A binder for this site on a bacterial MarR family transcriptional regulator faces a mixed chemical problem. The target's helices present nonpolar patches bordered by acidic and basic side chains. Covering nonpolar surface is generally favorable, but taking water away from a charge is costly unless a suitable partner replaces it.

The target sequence is: MDAITAPSLAQLINRASRALARVGDIALKPLGLRYAQVPVLALLREGAEPTQKDLAEATGIEQPSMAQLLSRMDRDGLIHRAPHPRDARSQTITLAPGTDARVANAHDRLAALDKRAVAGFTPAEVATLKDLLTRLGNNLDRAKGAITDEAVAPRSGD

The starting minibinder, 64 residues long, is: SLFDRFLDRLEERAEAIEDEETRSSYLDQIHIMKHGGGREIDNQTKLRFIFFIGQFIREAEAAQ

This is the structural model for those sequences.
Amino acid sequence: MDAITAPSLAQLINRASRALARVGDIALKPLGLRYAQVPVLALLREGAEPTQKDLAEATGIEQPSMAQLLSRMDRDGLIHRAPHPRDARSQTITLAPGTDARVANAHDRLAALDKRAVAGFTPAEVATLKDLLTRLGNNLDRAKGAITDEAVAPRSGD
Amino acid sequence: SLFDRFLDRLEERAEAIEDEETRSSYLDQIHIMKHGGGREIDNQTKLRFIFFIGQFIREAEAAQ
């Protein structure tokens, strides 16, 4: 067996990320919720009555994808839309009655999933894993900046 | 910023928590999210924070 069969760090992280989303969808299915909806539900639950643009900006989801997500949530009875009080071309979005209880249940199910994901880890191992993943993310943020600067920097003297 | 508006609403609710230890803990965490602890925090981290802290504040309110 050679190095091609051993997973890289990046492959392990991507696999864990996809597994969390898949198991999250399974855990939330009895509530009529999907894992991808959780960021939107979290924001709506806090009562700001955002527009679609506000939600797209806050979540980093592109407007067409957010529109599709919100359309499904509306069809499923999870949200209400109302005319924006200061801009008739915009709509504000709120949770539909009864959705608050589903979000509370989703919180419990996702918290339980987090515990299962690290089952058998010591508290020290969990703390180390969180620290290492945080540091890796920060390194990638710095690398993004450096790579971007190199791509746009003019070449001297050619 | 938009996240600051959501965090301000959560901060206001957390300030009304009667238990001093819980109130202080949640306000400290919200402060870190608002100000980044000297570092910019990405949107996904803030969203996850809002999801969990919002529920914790609701639980503290219900206990009162």
């Amino acid at each position: 067996m050679d190095a091609i069969t051993a997973p890289s760090l990046a492959q392990l992280i991507n696999r864990a990320s996809r597994a969390l989303a898949r198991v999250g969808d399974i855990a939330l299915k009895p509530l009529g919720l999907r894992y991808a909806q959780v960021p939107v539900l979290a924001l709506l639950r806090e009562g700001a009555e955002p527009t679609q643009k506000d939600l797209a900006e806050a979540t980093g989801i592109e407007q067409p994808s957010m529109a599709q997500l919100l359309s499904r949530m509306d069809r499923d009875g999870l949200i209400h839309r109302a005319p924006h009080p200061r801009d008739a071309r915009s709509q504000t979005i709120t949770l539909a009655p009864g959705t608050d209880a589903r979000v509370a249940n989703a919180h419990d199910r996702l918290a339980a999933l987090d515990k299962r994901a690290v089952a058998g880890f010591t508290p020290a191992e969990v703390a180390t894993l969180k620290d290492l993943l945080t540091r890796l993310g920060n390194n990638l943020d710095r690398a993004k900046g450096a790579i971007t600067d190199e791509a746009v920097a003019p070449r001297s003297g050619d | 910023s938009l996240f600051d508006r959501f965090l301000d609403r959560l901060e206001e609710r957390a300030e009304a928590i009667e238990d001093e230890e819980t109130r202080s803990s949640y306000l400290d965490q919200i402060h870190i999210m608002k100000h980044g602890g000297g570092r910019e925090i990405d949107n996904q981290t803030k969203l996850r924070f809002i999801f969990f802290i919002g529920q914790f504040i609701r639980e503290a309110e219900a206990a009162q």

All structures and binding changes here are computed, and none is confirmed by measurement. Each trial is compared with the parent sequence, meaning the best design so far, and every replacement is in the binder.

Trial 1. Should F3I+R48W go into a design meant for higher affinity?

Prediction: Yes; it seems to boost binding greatly. On binder helix 3, R48 forms a salt bridge with target D114. W48 gives that up and lies against target Y35, V38, P39 and L110. On helix 1, F3 rests on target A58, whereas I3 only grazes L43 and A58. Burying a broad indole ring in a nonpolar patch is the likeliest source of the gain, although neither replacement is tested alone. Both are carried forward.

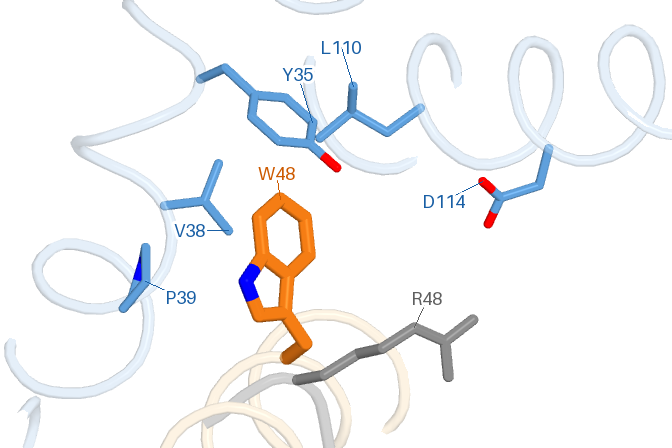
R48W near target Y35, V38, P39, L110 and D114, with the old side chain gray, the new one orange and target residues blue. Each close-up shows one of several predicted models, with close polar atoms joined by dashes; some don't hold up in repeat predictions, and the text doesn't count them.

Trial 2. Does R58D impair binding to the target?

Prediction: Yes, modelled binding is impaired. R58, on binder helix 3, pairs with target E46, lies along target R45 despite their like charges, and hydrogen bonds to the R45 backbone. D58 offers only a salt bridge to R45, and binder R39 also loses its bridge to target D131. The new charge pair apparently cannot replace what the long arginine provides, so R58 stays.

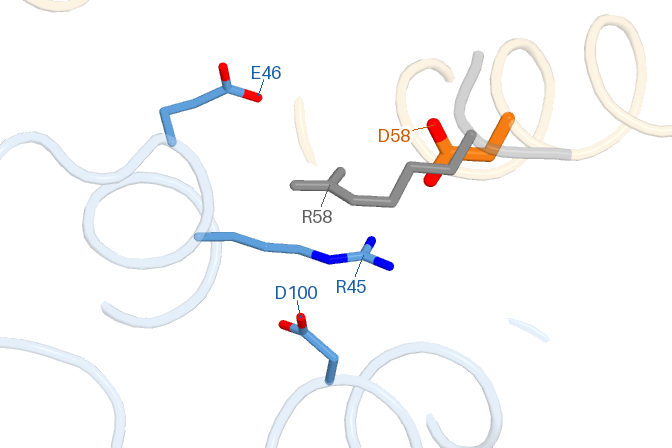
R58D beside target R45 and E46.

Trial 3. For N43H+L47F, what is the direction of any change in binding?

Prediction: Steeply downward. In the parent sequence, N43 on helix 3 hydrogen bonds to the backbone of target A58, and L47 sits against target P39, L43 and T59. The variant cannot be placed reliably on the target, so its contacts are unknown. Crowding by the bulkier rings is plausible, but either replacement could be responsible. Neither is kept.

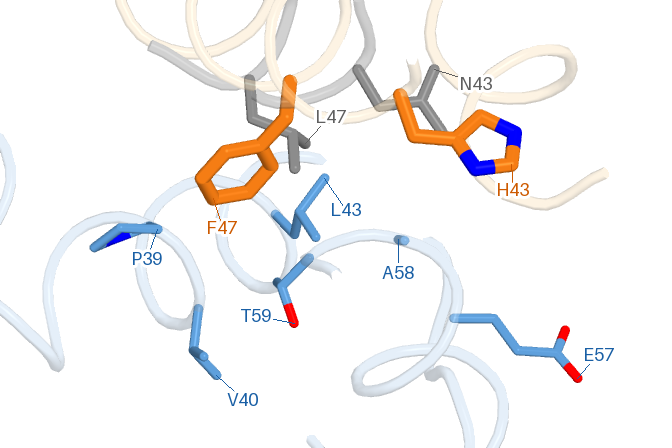
N43H+L47F near target P39, L43, A58 and T59.

Trial 4. If Q55I is introduced, does binding go down?

Prediction: Yes, it is expected to drop sharply. Q55, on binder helix 3, hydrogen bonds to target R45 while touching A104 and H107. The variant has no dependable modelled position. Isoleucine branches close to the backbone and its side chain cannot hydrogen bond, which suggests that this spot suits glutamine's reach and polar tip. Q55 stays.

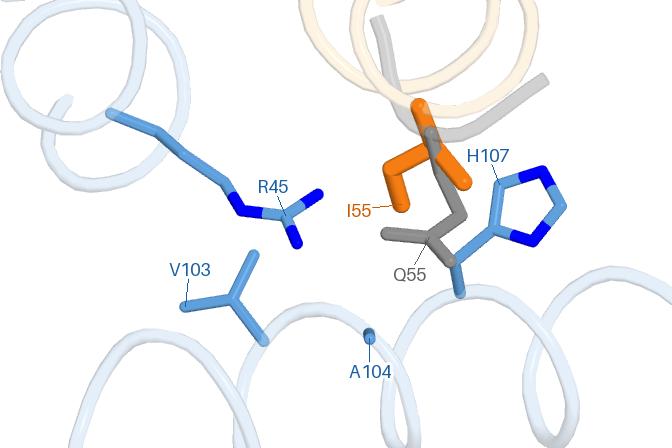
Q55I among target R45, A104 and H107.

Trial 5. Claim: F51Y+F56L and the parent sequence bind about equally. True or false?

Prediction: True, about equally. Like F51, Y51 on helix 3 contacts target V38, V103, A106, H107 and L110, and it adds hydrogen bonds to the backbone of V103 and H107. L56 keeps the contact that F56 makes with target H107, while binder W48 loses target L110. The new bonds may only repay the cost of taking a hydroxyl out of water. The pair is not adopted.

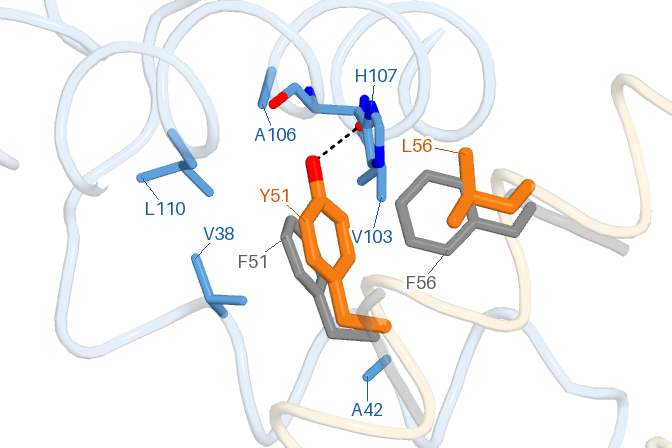
F51Y+F56L with target V38, V103, A106, H107 and L110.

Trial 6. Should L10K+W48V be adopted to raise affinity?

Prediction: No; it seems to undermine binding severely. L10, on binder helix 1, only brushes target E46, whereas W48 covers target Y35, V38, P39 and L110. No trustworthy complex emerges for the variant. Valine is probably too small to span that patch, though the lysine may also contribute.

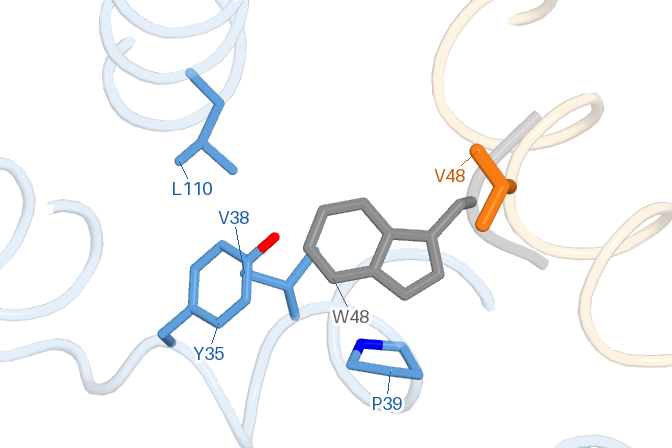
W48V facing target Y35, V38, P39 and L110.

Trial 7. Does R58T impair binding?

Prediction: Yes, computed binding weakens. T58 makes no lasting contact with the target, forfeiting arginine's interactions with target R45 and E46. Binder F52 gains a backbone hydrogen bond with target H107, but binder R39 again parts from target D131. Together with R58D, this suggests that position 58 benefits from a long, positive side chain that reaches E46. The parent sequence stands.

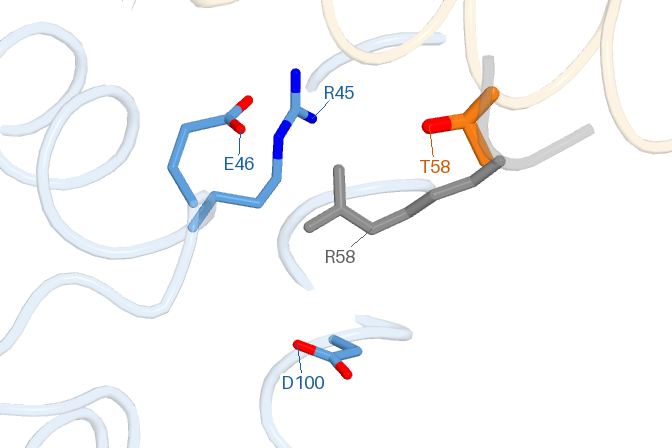
R58T beside target R45 and E46.

Trial 8. For R13H+W48A, which way does binding move, if at all?

Prediction: Downward, by a large margin. The replacements remove the helix 1 arginine that pairs with target E46 and the indole that covers the patch around target V38. The variant's placement is uncertain. A shorter, mostly neutral histidine and a tiny alanine probably fill neither role, but their shares of the loss cannot be separated. Both are dropped.

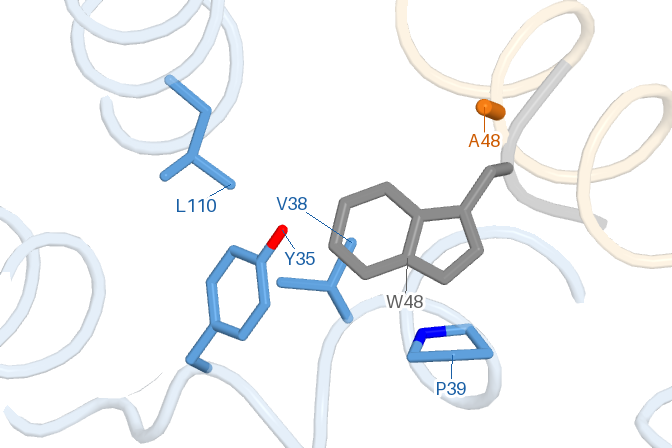
W48A facing target Y35, V38, P39 and L110.

Trial 9. If R9Y+Q55D is introduced, does binding go down?

Prediction: Yes, modelled binding falls a long way. On binder helix 1, R9 and Y9 alike only skim target E46. D55 turns glutamine's hydrogen bond with target R45 into a salt bridge and keeps H107 but loses A104, while binder F51 gains target A42. A short, charged side chain may be costly to bury here, although an effect of Y9 is not excluded. Neither is kept.

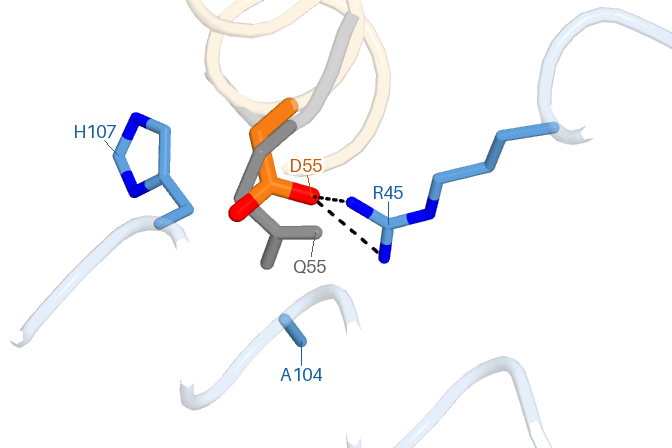
Q55D among target R45, A104 and H107.

Trial 10. Claim: F6I and the parent sequence bind about equally. True or false?

Prediction: False; the variant is expected to bind better. On helix 1, F6 contacts target L43, E46 and A48, and I6 keeps the first two while trading A48 for G47. The gain comes even though binder R58 loses its hydrogen bond to the target R45 backbone and binder R39 leaves target D131 for the vicinity of positive R142. A smaller aliphatic group may fit better where the target helix turns into a loop. F6I is carried forward.

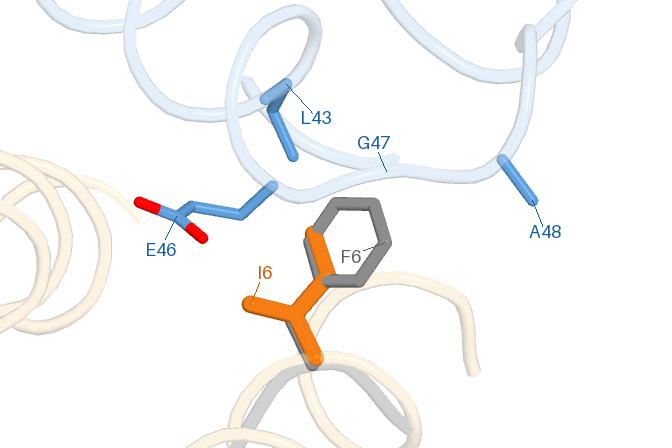
F6I against target L43, E46, G47 and A48.

Trial 11. Should F51L+F52E go into the design?

Prediction: Optional; binding seems unaffected. L51 reaches only target A42 and H107, giving up V38, V103, A106 and L110. E52 scarcely meets H107, whereas F52 covers target H107, L110 and A111. Shifts elsewhere, including the restored hydrogen bond from binder R58 to the target R45 backbone, may compensate, but the contacts do not really explain this tolerance. Both phenylalanines stay.

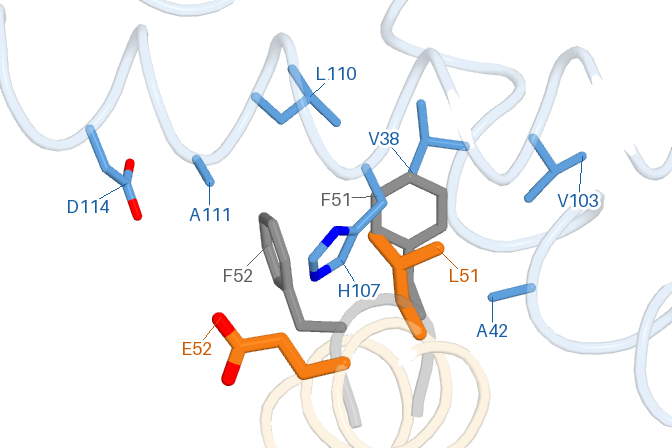
F51L+F52E near target V38, A42, H107, L110 and A111.

Trial 12. Does R39S impair binding?

Prediction: No; computed binding is left intact. R39, in a binder loop, sits near the like charge of target R142, while S39 lightly touches target N138. Any repulsion relieved is probably weak, perhaps because water screens it. The parent sequence is unchanged.

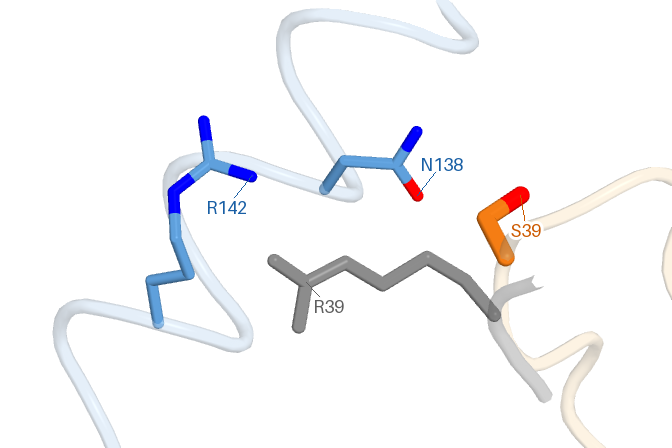
R39S near target N138 and R142.

Trial 13. For L47V, what is the direction of any change in binding?

Prediction: Upward; modelled binding improves. V47 keeps leucine's contacts with target P39 and L43 but lets go of T59. Binder F51 gains target A42, and binder N43 loses its hydrogen bond to the target A58 backbone. A more compact side chain may allow helix 3 to settle more comfortably against the target. L47V is carried forward.

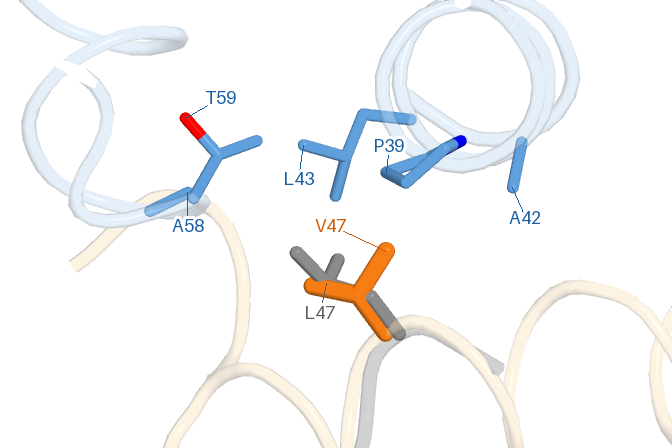
L47V against target P39, A42, L43 and T59.

Trial 14. If F52M+F56W is introduced, does binding go down?

Prediction: No, it should hold steady. M52 loses phenylalanine's contacts with target L110 and A111 and only grazes H107. W56 hydrogen bonds to that histidine, where F56 simply leans on it. The effects could cancel, or both positions may contribute little. The pair is not adopted.

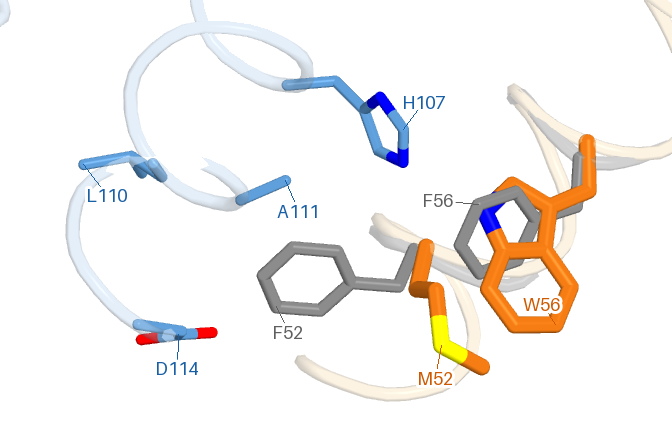
F52M+F56W near target H107, L110 and A111.

Trial 15. Claim: I6H+V47F and the parent sequence bind about equally. True or false?

Prediction: False; the variant is computed to bind far worse. H6 retains target L43 and E46, loses G47 and hydrogen bonds to the L43 backbone. F47 adds target A58 and T59, and binder N43 regains its bond to A58. However, binder W48 loses target P39, and binder I50 loses target E46. The phenyl ring may prop helix 3 away, consistent with trial 3, but neither trial isolates it, and burying histidine could also be costly. Both replacements are dropped.

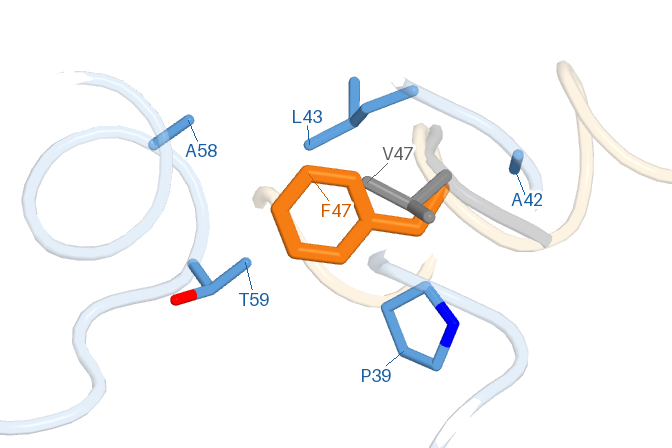
V47F against target P39, L43, A58 and T59.

Trial 16. Should I50K be adopted to raise affinity?

Prediction: No; it seems to weaken binding greatly. I50, on binder helix 3, nestles against target A42 and E46. Lysine might look like a partner for that glutamate, yet the variant yields no reliable bound arrangement. It probably puts a charge where nonpolar packing is needed, next to an acid already served by binder R13 and R58.

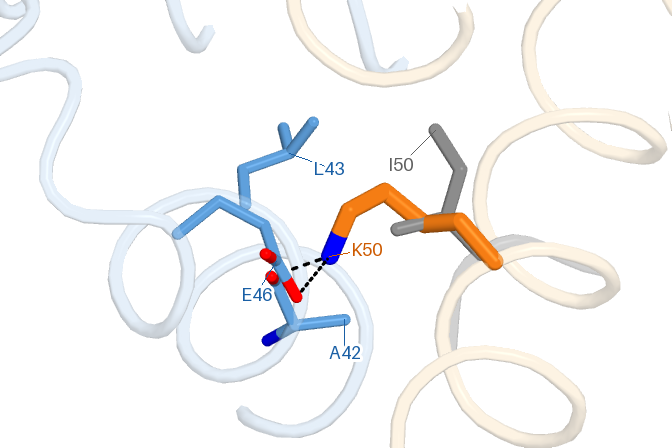
I50K beside target A42, L43 and E46.

Trial 17. Does I6L impair binding?

Prediction: No; expected binding is about the same. L6 holds target L43 and E46 but not G47. Binder L10 takes over from I50 in touching target E46, and binder R39 regains its bridge to target D131. Either aliphatic isomer appears to suit the spot, and I6 stays.

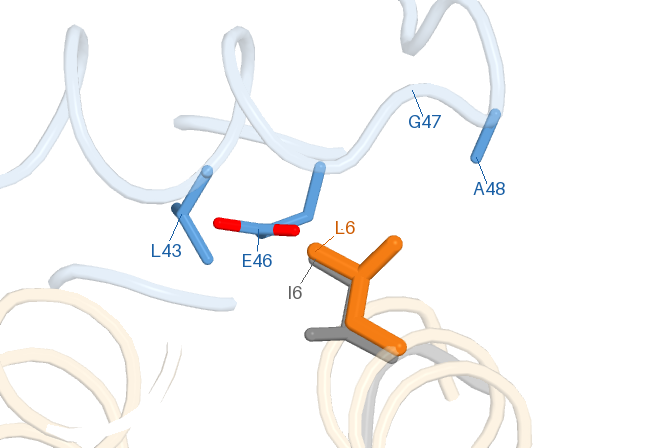
I6L against target L43, E46 and G47.

Trial 18. For E40Y+F56Y, which way does binding move, if at all?

Prediction: Neither way. E40, in the binder loop, has no persistent partner, and Y40 merely brushes target N138 and D141. Y56 rests on target H107 as F56 does. Little seems to be newly buried, and the parent sequence stands.

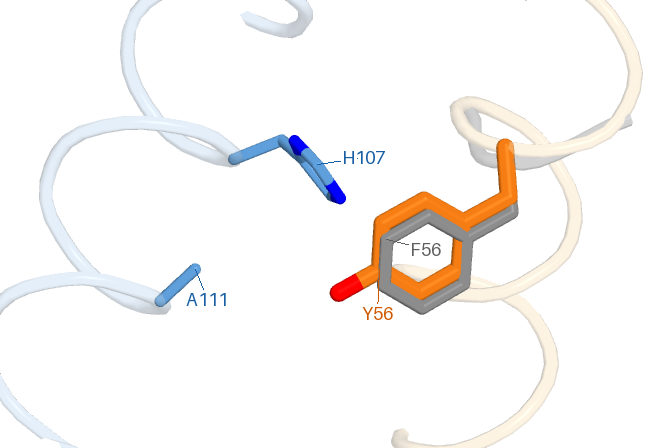
F56Y near target H107 and A111.

Trial 19. If F56N is introduced, does binding go down?

Prediction: No, it holds steady in the model. N56 exchanges ring packing on target H107 for a hydrogen bond to it. Histidine is both aromatic and polar, which may be why either kind of neighbor serves. F56 stays.

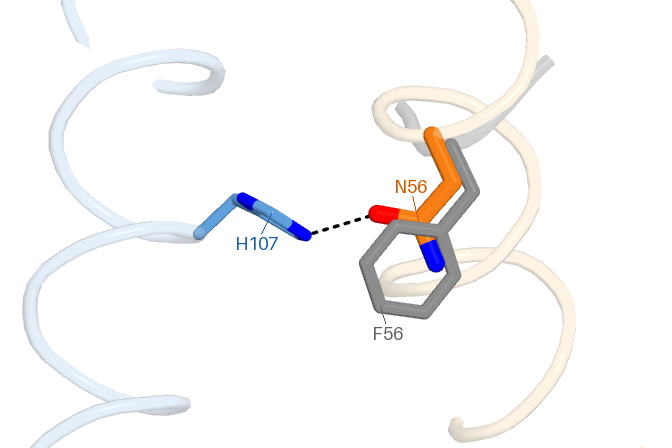
F56N beside target H107.

The best design overall carries F3I+F6I+L47V+R48W and is predicted to bind far better than the start, with a confidently modelled interface. Its sequence is: SLIDRILDRLEERAEAIEDEETRSSYLDQIHIMKHGGGREIDNQTKVWFIFFIGQFIREAEAAQ

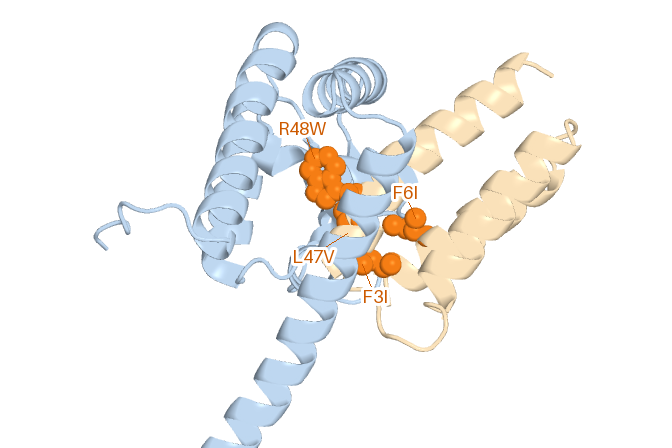
The final complex, with the target pale blue, the binder pale orange and side chains that differ from the start as orange spheres.

The predictions favor a nonpolar face on binder helix 3 whose side chains are matched in size to the target. That means a large tryptophan at 48 over target Y35, V38, P39 and L110, a compact valine at 47 against target P39 and L43, and isoleucine at 50 by target A42. The case for W48 is consistent, though it rests on paired replacements. On helix 1, position 6 does best with isoleucine or leucine against target L43. Around this face, the favored polar contacts are binder Q55 with target R45 and binder R58, probably alongside R13, with target E46.

Binder positions 39 and 56 tolerate change, as do 40, 51 and 52 in the pairs tried, despite the broad contacts of F51. The predictions argue against a charge at 50, a short side chain at 58 and the loss of glutamine at 55, and, less directly, against a ring at 47 or a small residue at 48. An added hydrogen bond or salt bridge is not in itself enough to improve predicted binding at this site.